The target is a homeobox domain-containing protein from the beetle Zophobas morio. The site is a helical surface with an adjoining loop, mixing hydrophobic, polar and charged side chains.

Target sequence: MWSTPERQTARRVLGNFIKNHTAPSEEECRNILLQEPCLKNRTPLQLKAWAYNQIKNVYYRKGPQQRKRWTTPEKAIVRNVFSNYINQKTYPSSEECRRVLELNPELQGRTVPQIKSFLQHAATKH

Starting nanobody: DVQLQESGGGLVQAGGSLRLSCAASGSVLGFNIMGWWRQAPGKEREFVARIINNYMISLADSVKGRFTISIDSAENTLALQMNRLKPEDTAVYYCFAFRGDTYWGQGTQVTVSS

Co-folded model of the target and the binder:
Amino acid sequence: MWSTPERQTARRVLGNFIKNHTAPSEEECRNILLQEPCLKNRTPLQLKAWAYNQIKNVYYRKGPQQRKRWTTPEKAIVRNVFSNYINQKTYPSSEECRRVLELNPELQGRTVPQIKSFLQHAATKH
Amino acid sequence: DVQLQESGGGLVQAGGSLRLSCAASGSVLGFNIMGWWRQAPGKEREFVARIINNYMISLADSVKGRFTISIDSAENTLALQMNRLKPEDTAVYYCFAFRGDTYWGQGTQVTVSS
Repeated sequence: MWSTPERQTARRVLGNFIKNHTAPSEEECRNILLQEPCLKNRTPLQLKAWAYNQIKNVYYRKGPQQRKRWTTPEKAIVRNVFSNYINQKTYPSSEECRRVLELNPELQGRTVPQIKSFLQHAATKH
Repeated sequence: DVQLQESGGGLVQAGGSLRLSCAASGSVLGFNIMGWWRQAPGKEREFVARIINNYMISLADSVKGRFTISIDSAENTLALQMNRLKPEDTAVYYCFAFRGDTYWGQGTQVTVSS
């Protein structure tokens, strides 16, 4: 089990990786561990797995405090812009998602993984 | 290869109006998103307006009630009608279009004197 100080440290040092939905490499994890005494009992593989699970948790959050409900305007924008991807059950690239986030102020605070998760659910539903 | 060209900028007194146009090398109806951003000297770019699929409009709070965005399919242009201009609207205005990627125009200067 990860202690509270370990989790806080990991969130701080892995924050950019989690925000960008990019798992750190084993070498990046190794370098982080060398610099963080609080994580001295962890391996690079454990840190990489922890980061991956945080990235997945952002995708599949449940409950009111963990899940930000999509508003009607947000849904309309994403469905209209990416309708072809929904119909074809494919995904836009992360770059396309990022561009759409930049171009639509109603999506302020949304992330690329939130768009991809929305599109995944929209493609599996009618 | 998409090319965008803005026109209609210039110098205008406060309270006046300008109409910006953005011509595209392809059909303006072929873009999912078109719109306008602006950048004043020494400031970050600021969202002004965009239109999705030729009907879903959004405007920045600072320009609501004064600016109107529209597609002119007959002229194959995106338009921005700017009324009741203020010195704070002084900026370079950039047209943008999105279809898989984002394309930007070169910008047109709008200067509003008091």

The nanobody, whose binding loops are CDR1, CDR2 and CDR3, starts without a reliable pose on the target. All structures and shifts in binding here come from computation, not experiment.

Step 1 makes Asn53→Asp in the binder's CDR2 and Phe96→Asn in its CDR3, and predicted affinity is lower. The pair adds a negative charge and removes an aromatic ring, but neither design docks convincingly, so contacts cannot explain the drop.

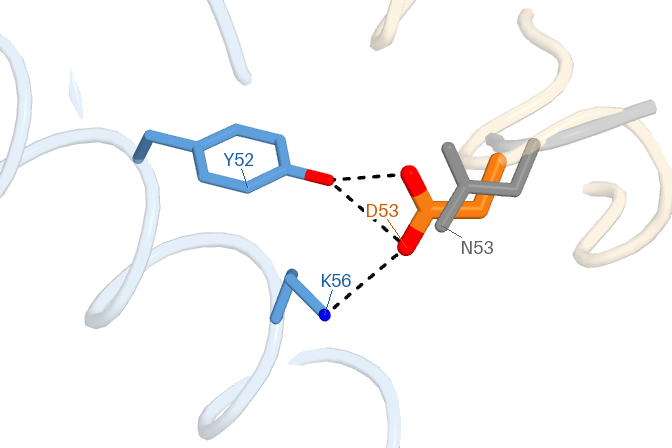
Asn53→Asp near target Tyr52 and Lys56, with the old binder overlaid on the new pose (old side chain gray, new orange, target blue). Each close-up shows one of several predicted models, with close polar atoms joined by dashes; the text goes by what most predictions agree on, which may be fewer bonds.

Step 2 tries Met56→Phe, Gly100→Lys and Thr102→Glu on the starting design, lowering predicted affinity. With extra bulk in CDR2 and new charges in CDR3, the pose remains uncertain.

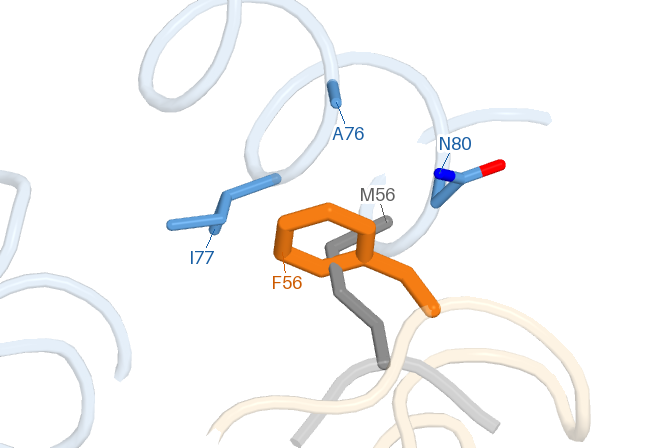
Met56→Phe beside target Ala76, Ile77 and Asn80.

In step 3, Asn53→Ser and Gly100→Leu leave predicted affinity essentially unchanged. There is still no dependable interface, and the starting sequence remains the working design.

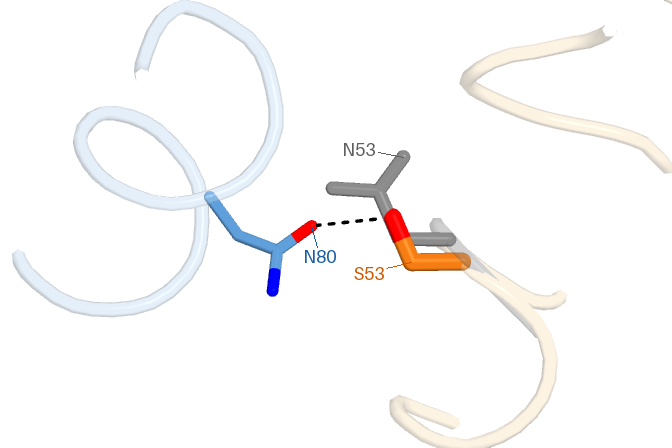
Asn53→Ser near target Asn80, with the old binder overlaid on the new pose.

Step 4 enlarges CDR3 side chains with Phe98→Trp and Thr102→Arg. Predicted affinity is lower, again with no trustworthy contacts to interpret.

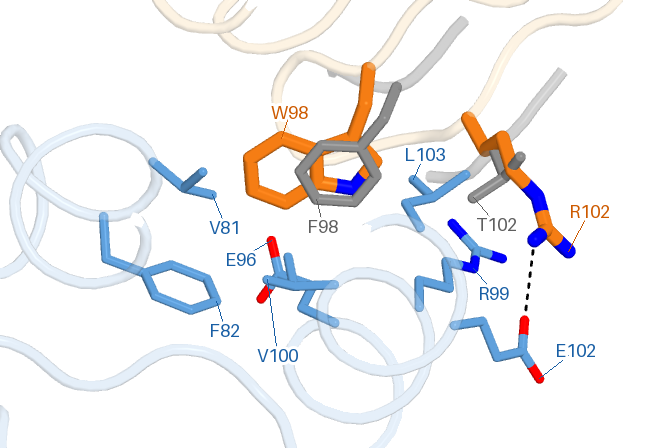
Phe98→Trp and Thr102→Arg near target Val81, Glu96, Arg99, Val100 and Leu103.

Step 5 combines Asn53→Arg, Tyr55→His and Ser58→Phe in CDR2, and predicted affinity is much higher. A defined pose appears. Arg53 lies against target Asn80 and hydrogen-bonds to Asn84 and the backbone of Asn80 and Val81. The binder's His55 also bonds to Asn80, while its Phe58 rests on target Ile77 and Glu106. Arginine's reach and hydrogen-bond donors plausibly suit this polar stretch, and a phenyl ring can cover isoleucine. The substitutions share the credit and enter the working design together.

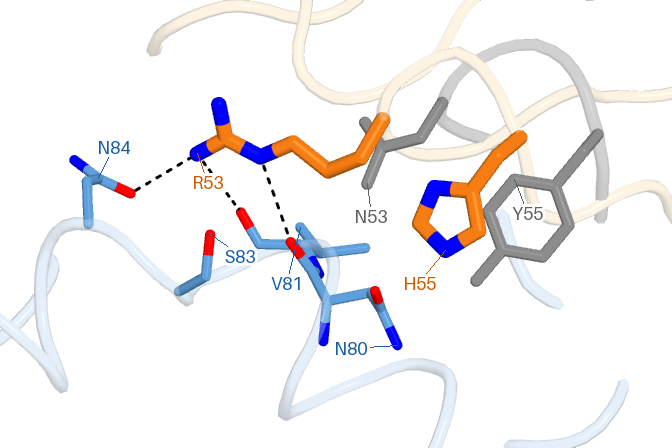
Asn53→Arg and Tyr55→His with target Asn80, Val81, Ser83 and Asn84.

Step 6 introduces Asn32→Val in CDR1 and Gly100→Gln in CDR3, giving higher predicted affinity. Where Asn32 hydrogen-bonds to the backbone of target Val81, Val32 packs against that residue instead. Gln100 leans on target Glu96, which glycine only grazes. The added packing seems to outweigh the loss of hydrogen bonds from Arg53 to target Asn84 and from His55 to target Asn80. Both substitutions are kept.

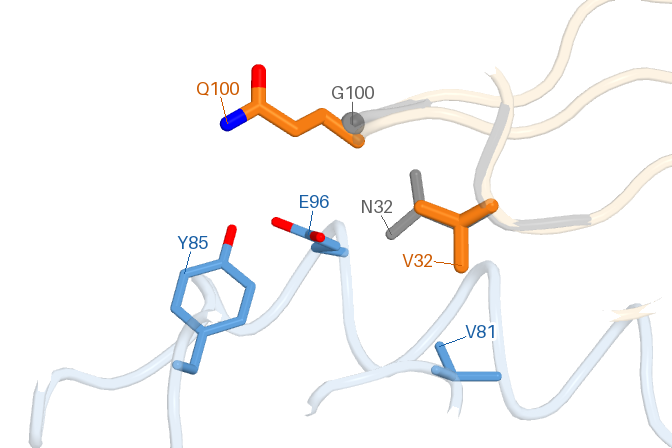
Asn32→Val and Gly100→Gln near target Val81, Tyr85 and Glu96, with the old binder overlaid on the new pose.

With Phe58→Met, Asp101→Tyr and Thr102→Met in step 7, predicted affinity is much lower. Met58 keeps target Glu106 but trades Ile77 for Pro105, and Tyr101 gives up aspartate's salt bridge to target Arg99. Met102 touches target Leu103, as threonine does. Elsewhere, the binder's Arg50 stops packing against target Asn104, although Arg53 gains a hydrogen bond to Asn80. The missing charge pair and lost Ile77 contact are plausible causes, and the variant is dropped.

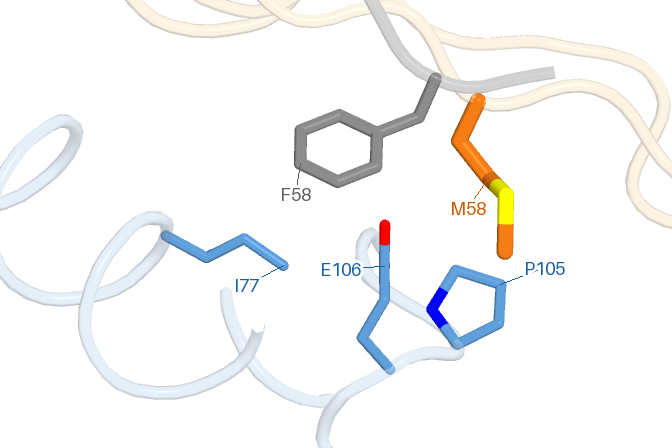
Phe58→Met with target Ile77, Pro105 and Glu106.

Step 8 applies Val32→Asn, Arg53→Asn, Phe58→Ser and Gln100→Gly. Predicted affinity is far lower. The pose becomes unreliable without the side chains that meet target Ile77, Asn80, Val81, Glu96 and Glu106. This variant is simply the starting sequence plus His55, so that histidine alone is not enough to establish the interface.

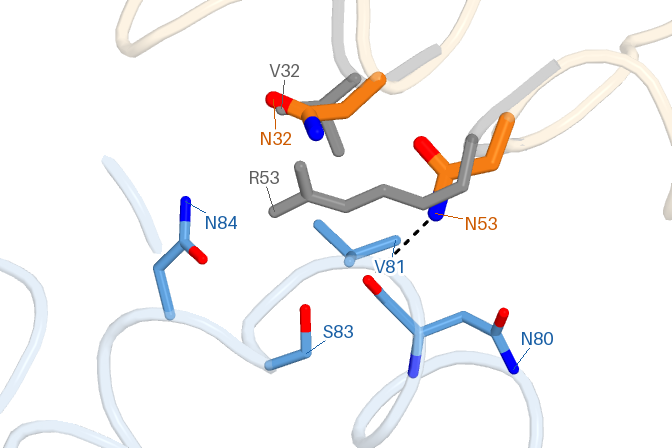
Arg53→Asn and Val32→Asn with target Asn80, Val81, Ser83 and Asn84.

Step 9 brings Arg50→Glu, His55→Met, Phe58→Pro and Phe98→Tyr, and predicted affinity is much lower, with no credible pose. In the working design, Arg50 hydrogen-bonds to target Asn104 and forms a salt bridge with Glu106, while Phe98 nestles among target Glu96, Arg99, Val100 and Leu103. Glutamate may repel Glu106, proline may distort the backbone, and tyrosine's hydroxyl may fit poorly, but these effects cannot be separated.

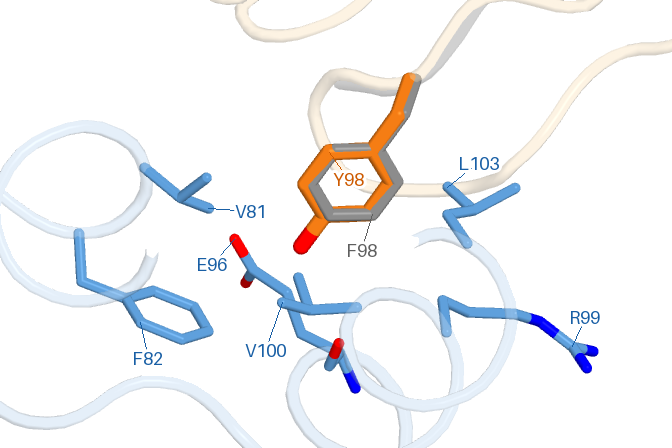
Phe98→Tyr overlaid on the earlier pose, near target Glu96, Arg99, Val100 and Leu103.

In step 10, Arg53→Trp, Phe96→Leu and Thr102→Ser yield lower predicted affinity. Trp53 retains the backbone hydrogen bond to target Asn80 but not that to Val81, which also loses contact with the binder's Ile33. Leu96 still meets target Leu103, whereas Ser102, lacking threonine's methyl group, now only brushes it and target Arg99. The interface appears to loosen in several places.

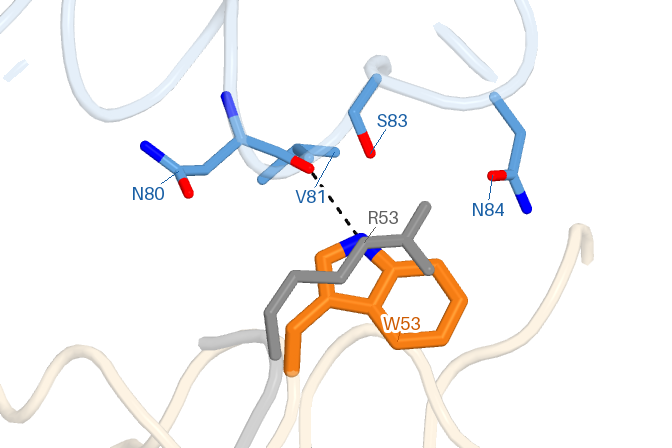
Arg53→Trp beside target Asn80, Val81, Ser83 and Asn84.

Step 11 pairs Arg50→Gln with Phe98→Ile. Predicted affinity is sharply lower, and the binder can no longer be placed reliably. Neutral glutamine cannot form the salt bridge to target Glu106, and isoleucine probably cannot match the ring's broad contact around target Val100 and Leu103. Either loss could be responsible.

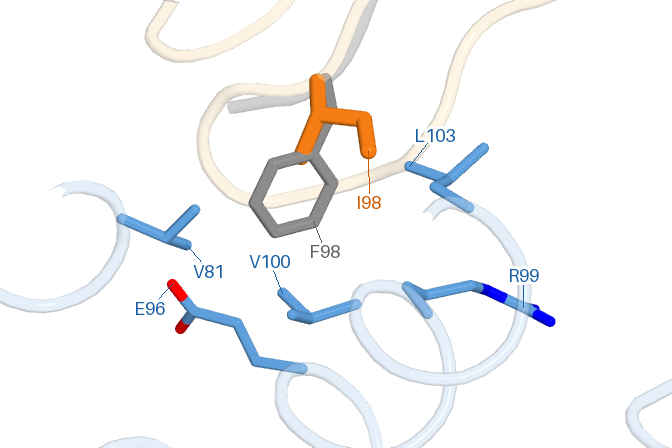
Phe98→Ile overlaid on the earlier pose, near target Val81, Glu96, Arg99, Val100 and Leu103.

After Ile33→Tyr, Ile52→Val and Arg53→Pro in step 12, predicted affinity is much lower and the pose is unresolved. In the working design, both isoleucines touch target Val81, and Ile52 also reaches Ile77 and Asn80. Tyrosine may crowd this patch and valine underfill it, while proline has no donor to replace arginine's hydrogen bonds.

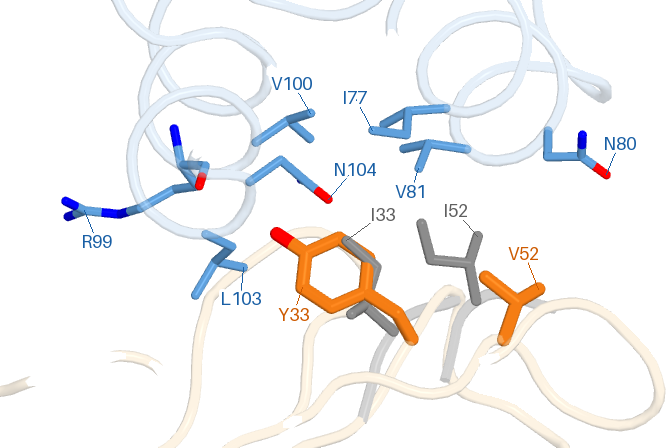
Ile52→Val and Ile33→Tyr overlaid on the earlier pose, near target Ile77, Asn80, Val81 and Leu103.

Step 13, still built on the step 6 design, makes Arg53→Tyr and Phe96→Val. Predicted affinity comes out lower. Tyr53 lies against target Asn80 and Val81 without bonding to their backbone, and the short Val96 scarcely reaches target Leu103. This resembles step 10 and suggests that arginine's hydrogen bonds, phenylalanine's size, or both are useful.

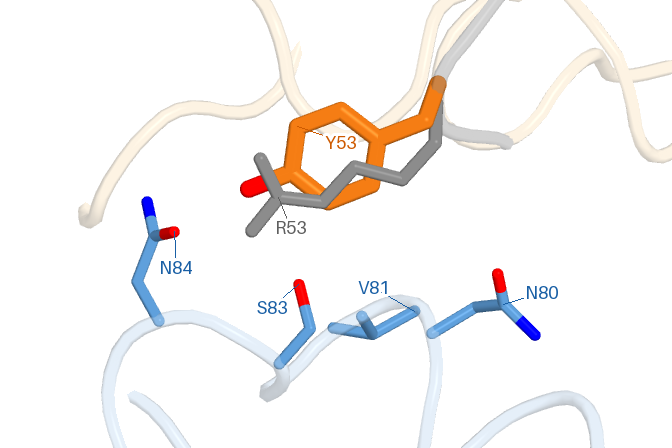
Arg53→Tyr beside target Asn80, Val81, Ser83 and Asn84.

Step 14 makes Leu29→Ser, Arg99→Asp, Asp101→Arg and Thr102→Asp in the binder, and predicted affinity is higher. The salt bridge to target Arg99 moves from position 101 to Asp102, which also packs against that arginine in place of threonine's contact with Leu103. Ser29, Asp99 and Arg101 make no lasting target contact. Arg50 gains a hydrogen bond to the backbone of target Leu103, and His55 regains its bond to Asn80, while the binder's Ile33 and Phe47 lose touch with target Val81 and Pro105, respectively. A better-placed charge pair may explain the gain, though no substitution is isolated. All four join the working design.

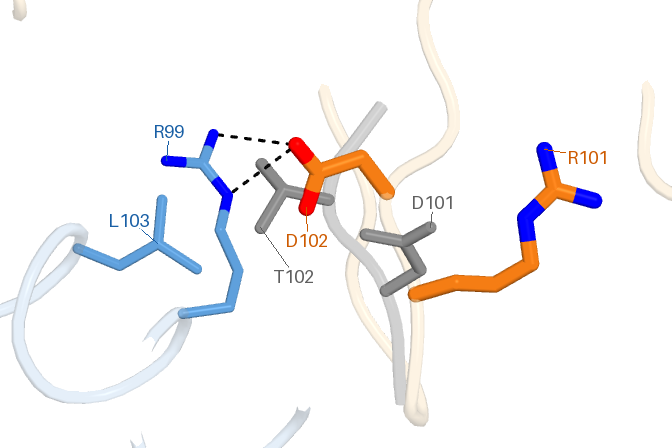
Thr102→Asp and Asp101→Arg with target Arg99 and Leu103.

Step 15 tries Arg50→His, Ile52→Trp, Met56→Asn and Asp102→Ile, for a much lower predicted affinity and no settled pose. It removes the salt-bridge partners of target Glu106 and Arg99. Tryptophan may also be too bulky where Ile52 meets target Ile77 and Val81, and asparagine too short and polar where Met56 covers target Ala76, Ile77 and Asn80.

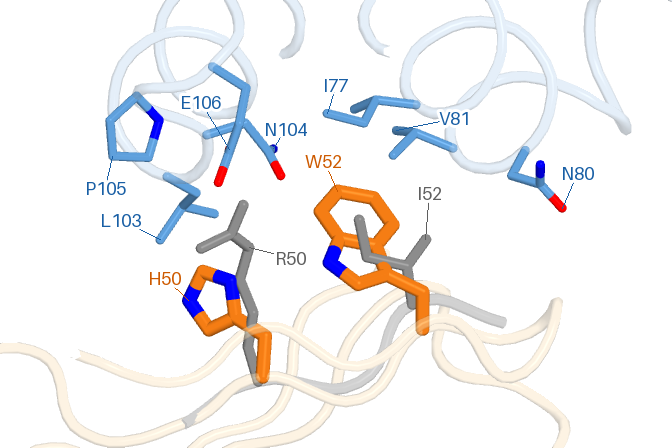
Ile52→Trp and Arg50→His overlaid on the earlier pose, near target Ile77, Val81, Asn104 and Glu106.

With Ile33→Trp, Arg53→Ser and Gln100→Thr in step 16, predicted affinity is far lower and the pose is uncertain. Tryptophan may clash where Ile33 rests on target Leu103. Serine probably cannot span arginine's distance to the backbone of target Asn80 and Val81, and threonine may fall short of target Glu96.

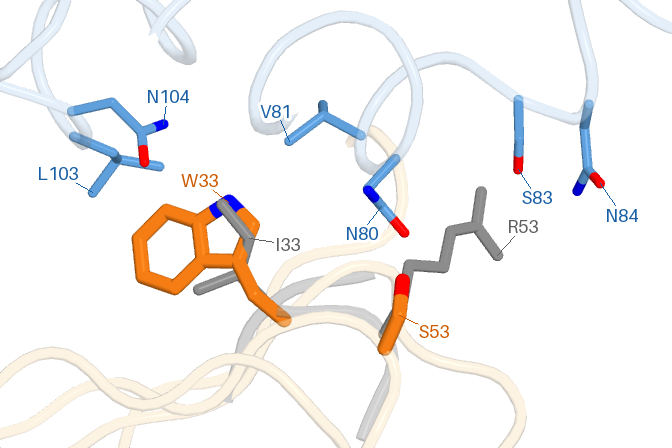
Arg53→Ser and Ile33→Trp overlaid on the earlier pose, near target Asn80, Val81, Leu103 and Asn104.

The best design is that of step 14, carrying the substitutions from steps 5, 6 and 14. Its interface is confidently modelled, and its predicted affinity is much higher than the starting nanobody's.

Final sequence: DVQLQESGGGLVQAGGSLRLSCAASGSVSGFVIMGWWRQAPGKEREFVARIIRNHMIFLADSVKGRFTISIDSAENTLALQMNRLKPEDTAVYYCFAFDQRDYWGQGTQVTVSS

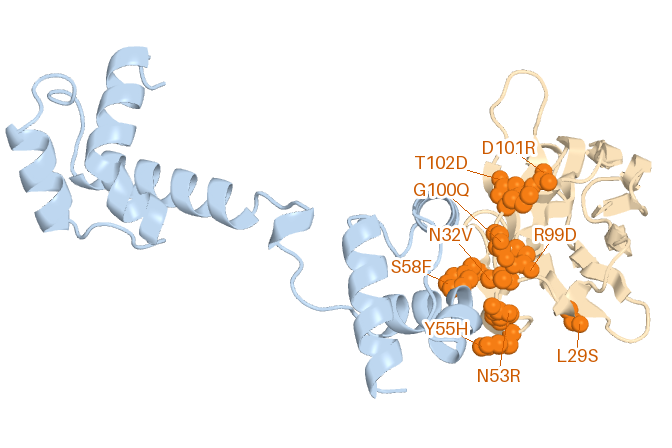
The final complex, with the target pale blue, the binder pale orange and side chains that differ from the start as orange spheres.

Against this target, the predictions favor hydrophobic packing flanked by well-placed polar groups. The binder's Val32, Ile52, Met56 and Phe58 cover the patch around target Ile77 and Val81. Its Ile33, framework Trp37, Phe96 and Phe98 gather around target Leu103, and Gln100 reaches target Glu96. The favored polar partners are arginine at 50 for target Asn104 and Glu106, arginine at 53 for the backbone of target Asn80 and Val81, histidine at 55 for target Asn80, and a CDR3 aspartate, at 102 in the best design, for target Arg99.

The predictions disfavor variants that replace Arg50 or Arg53, leave target Arg99 without an acidic partner, put large aromatics at binder positions 33 or 52, or exchange the phenylalanines at 58, 96 and 98. Because the substitutions come in groups, this overall pattern is better supported than the preference at any single position.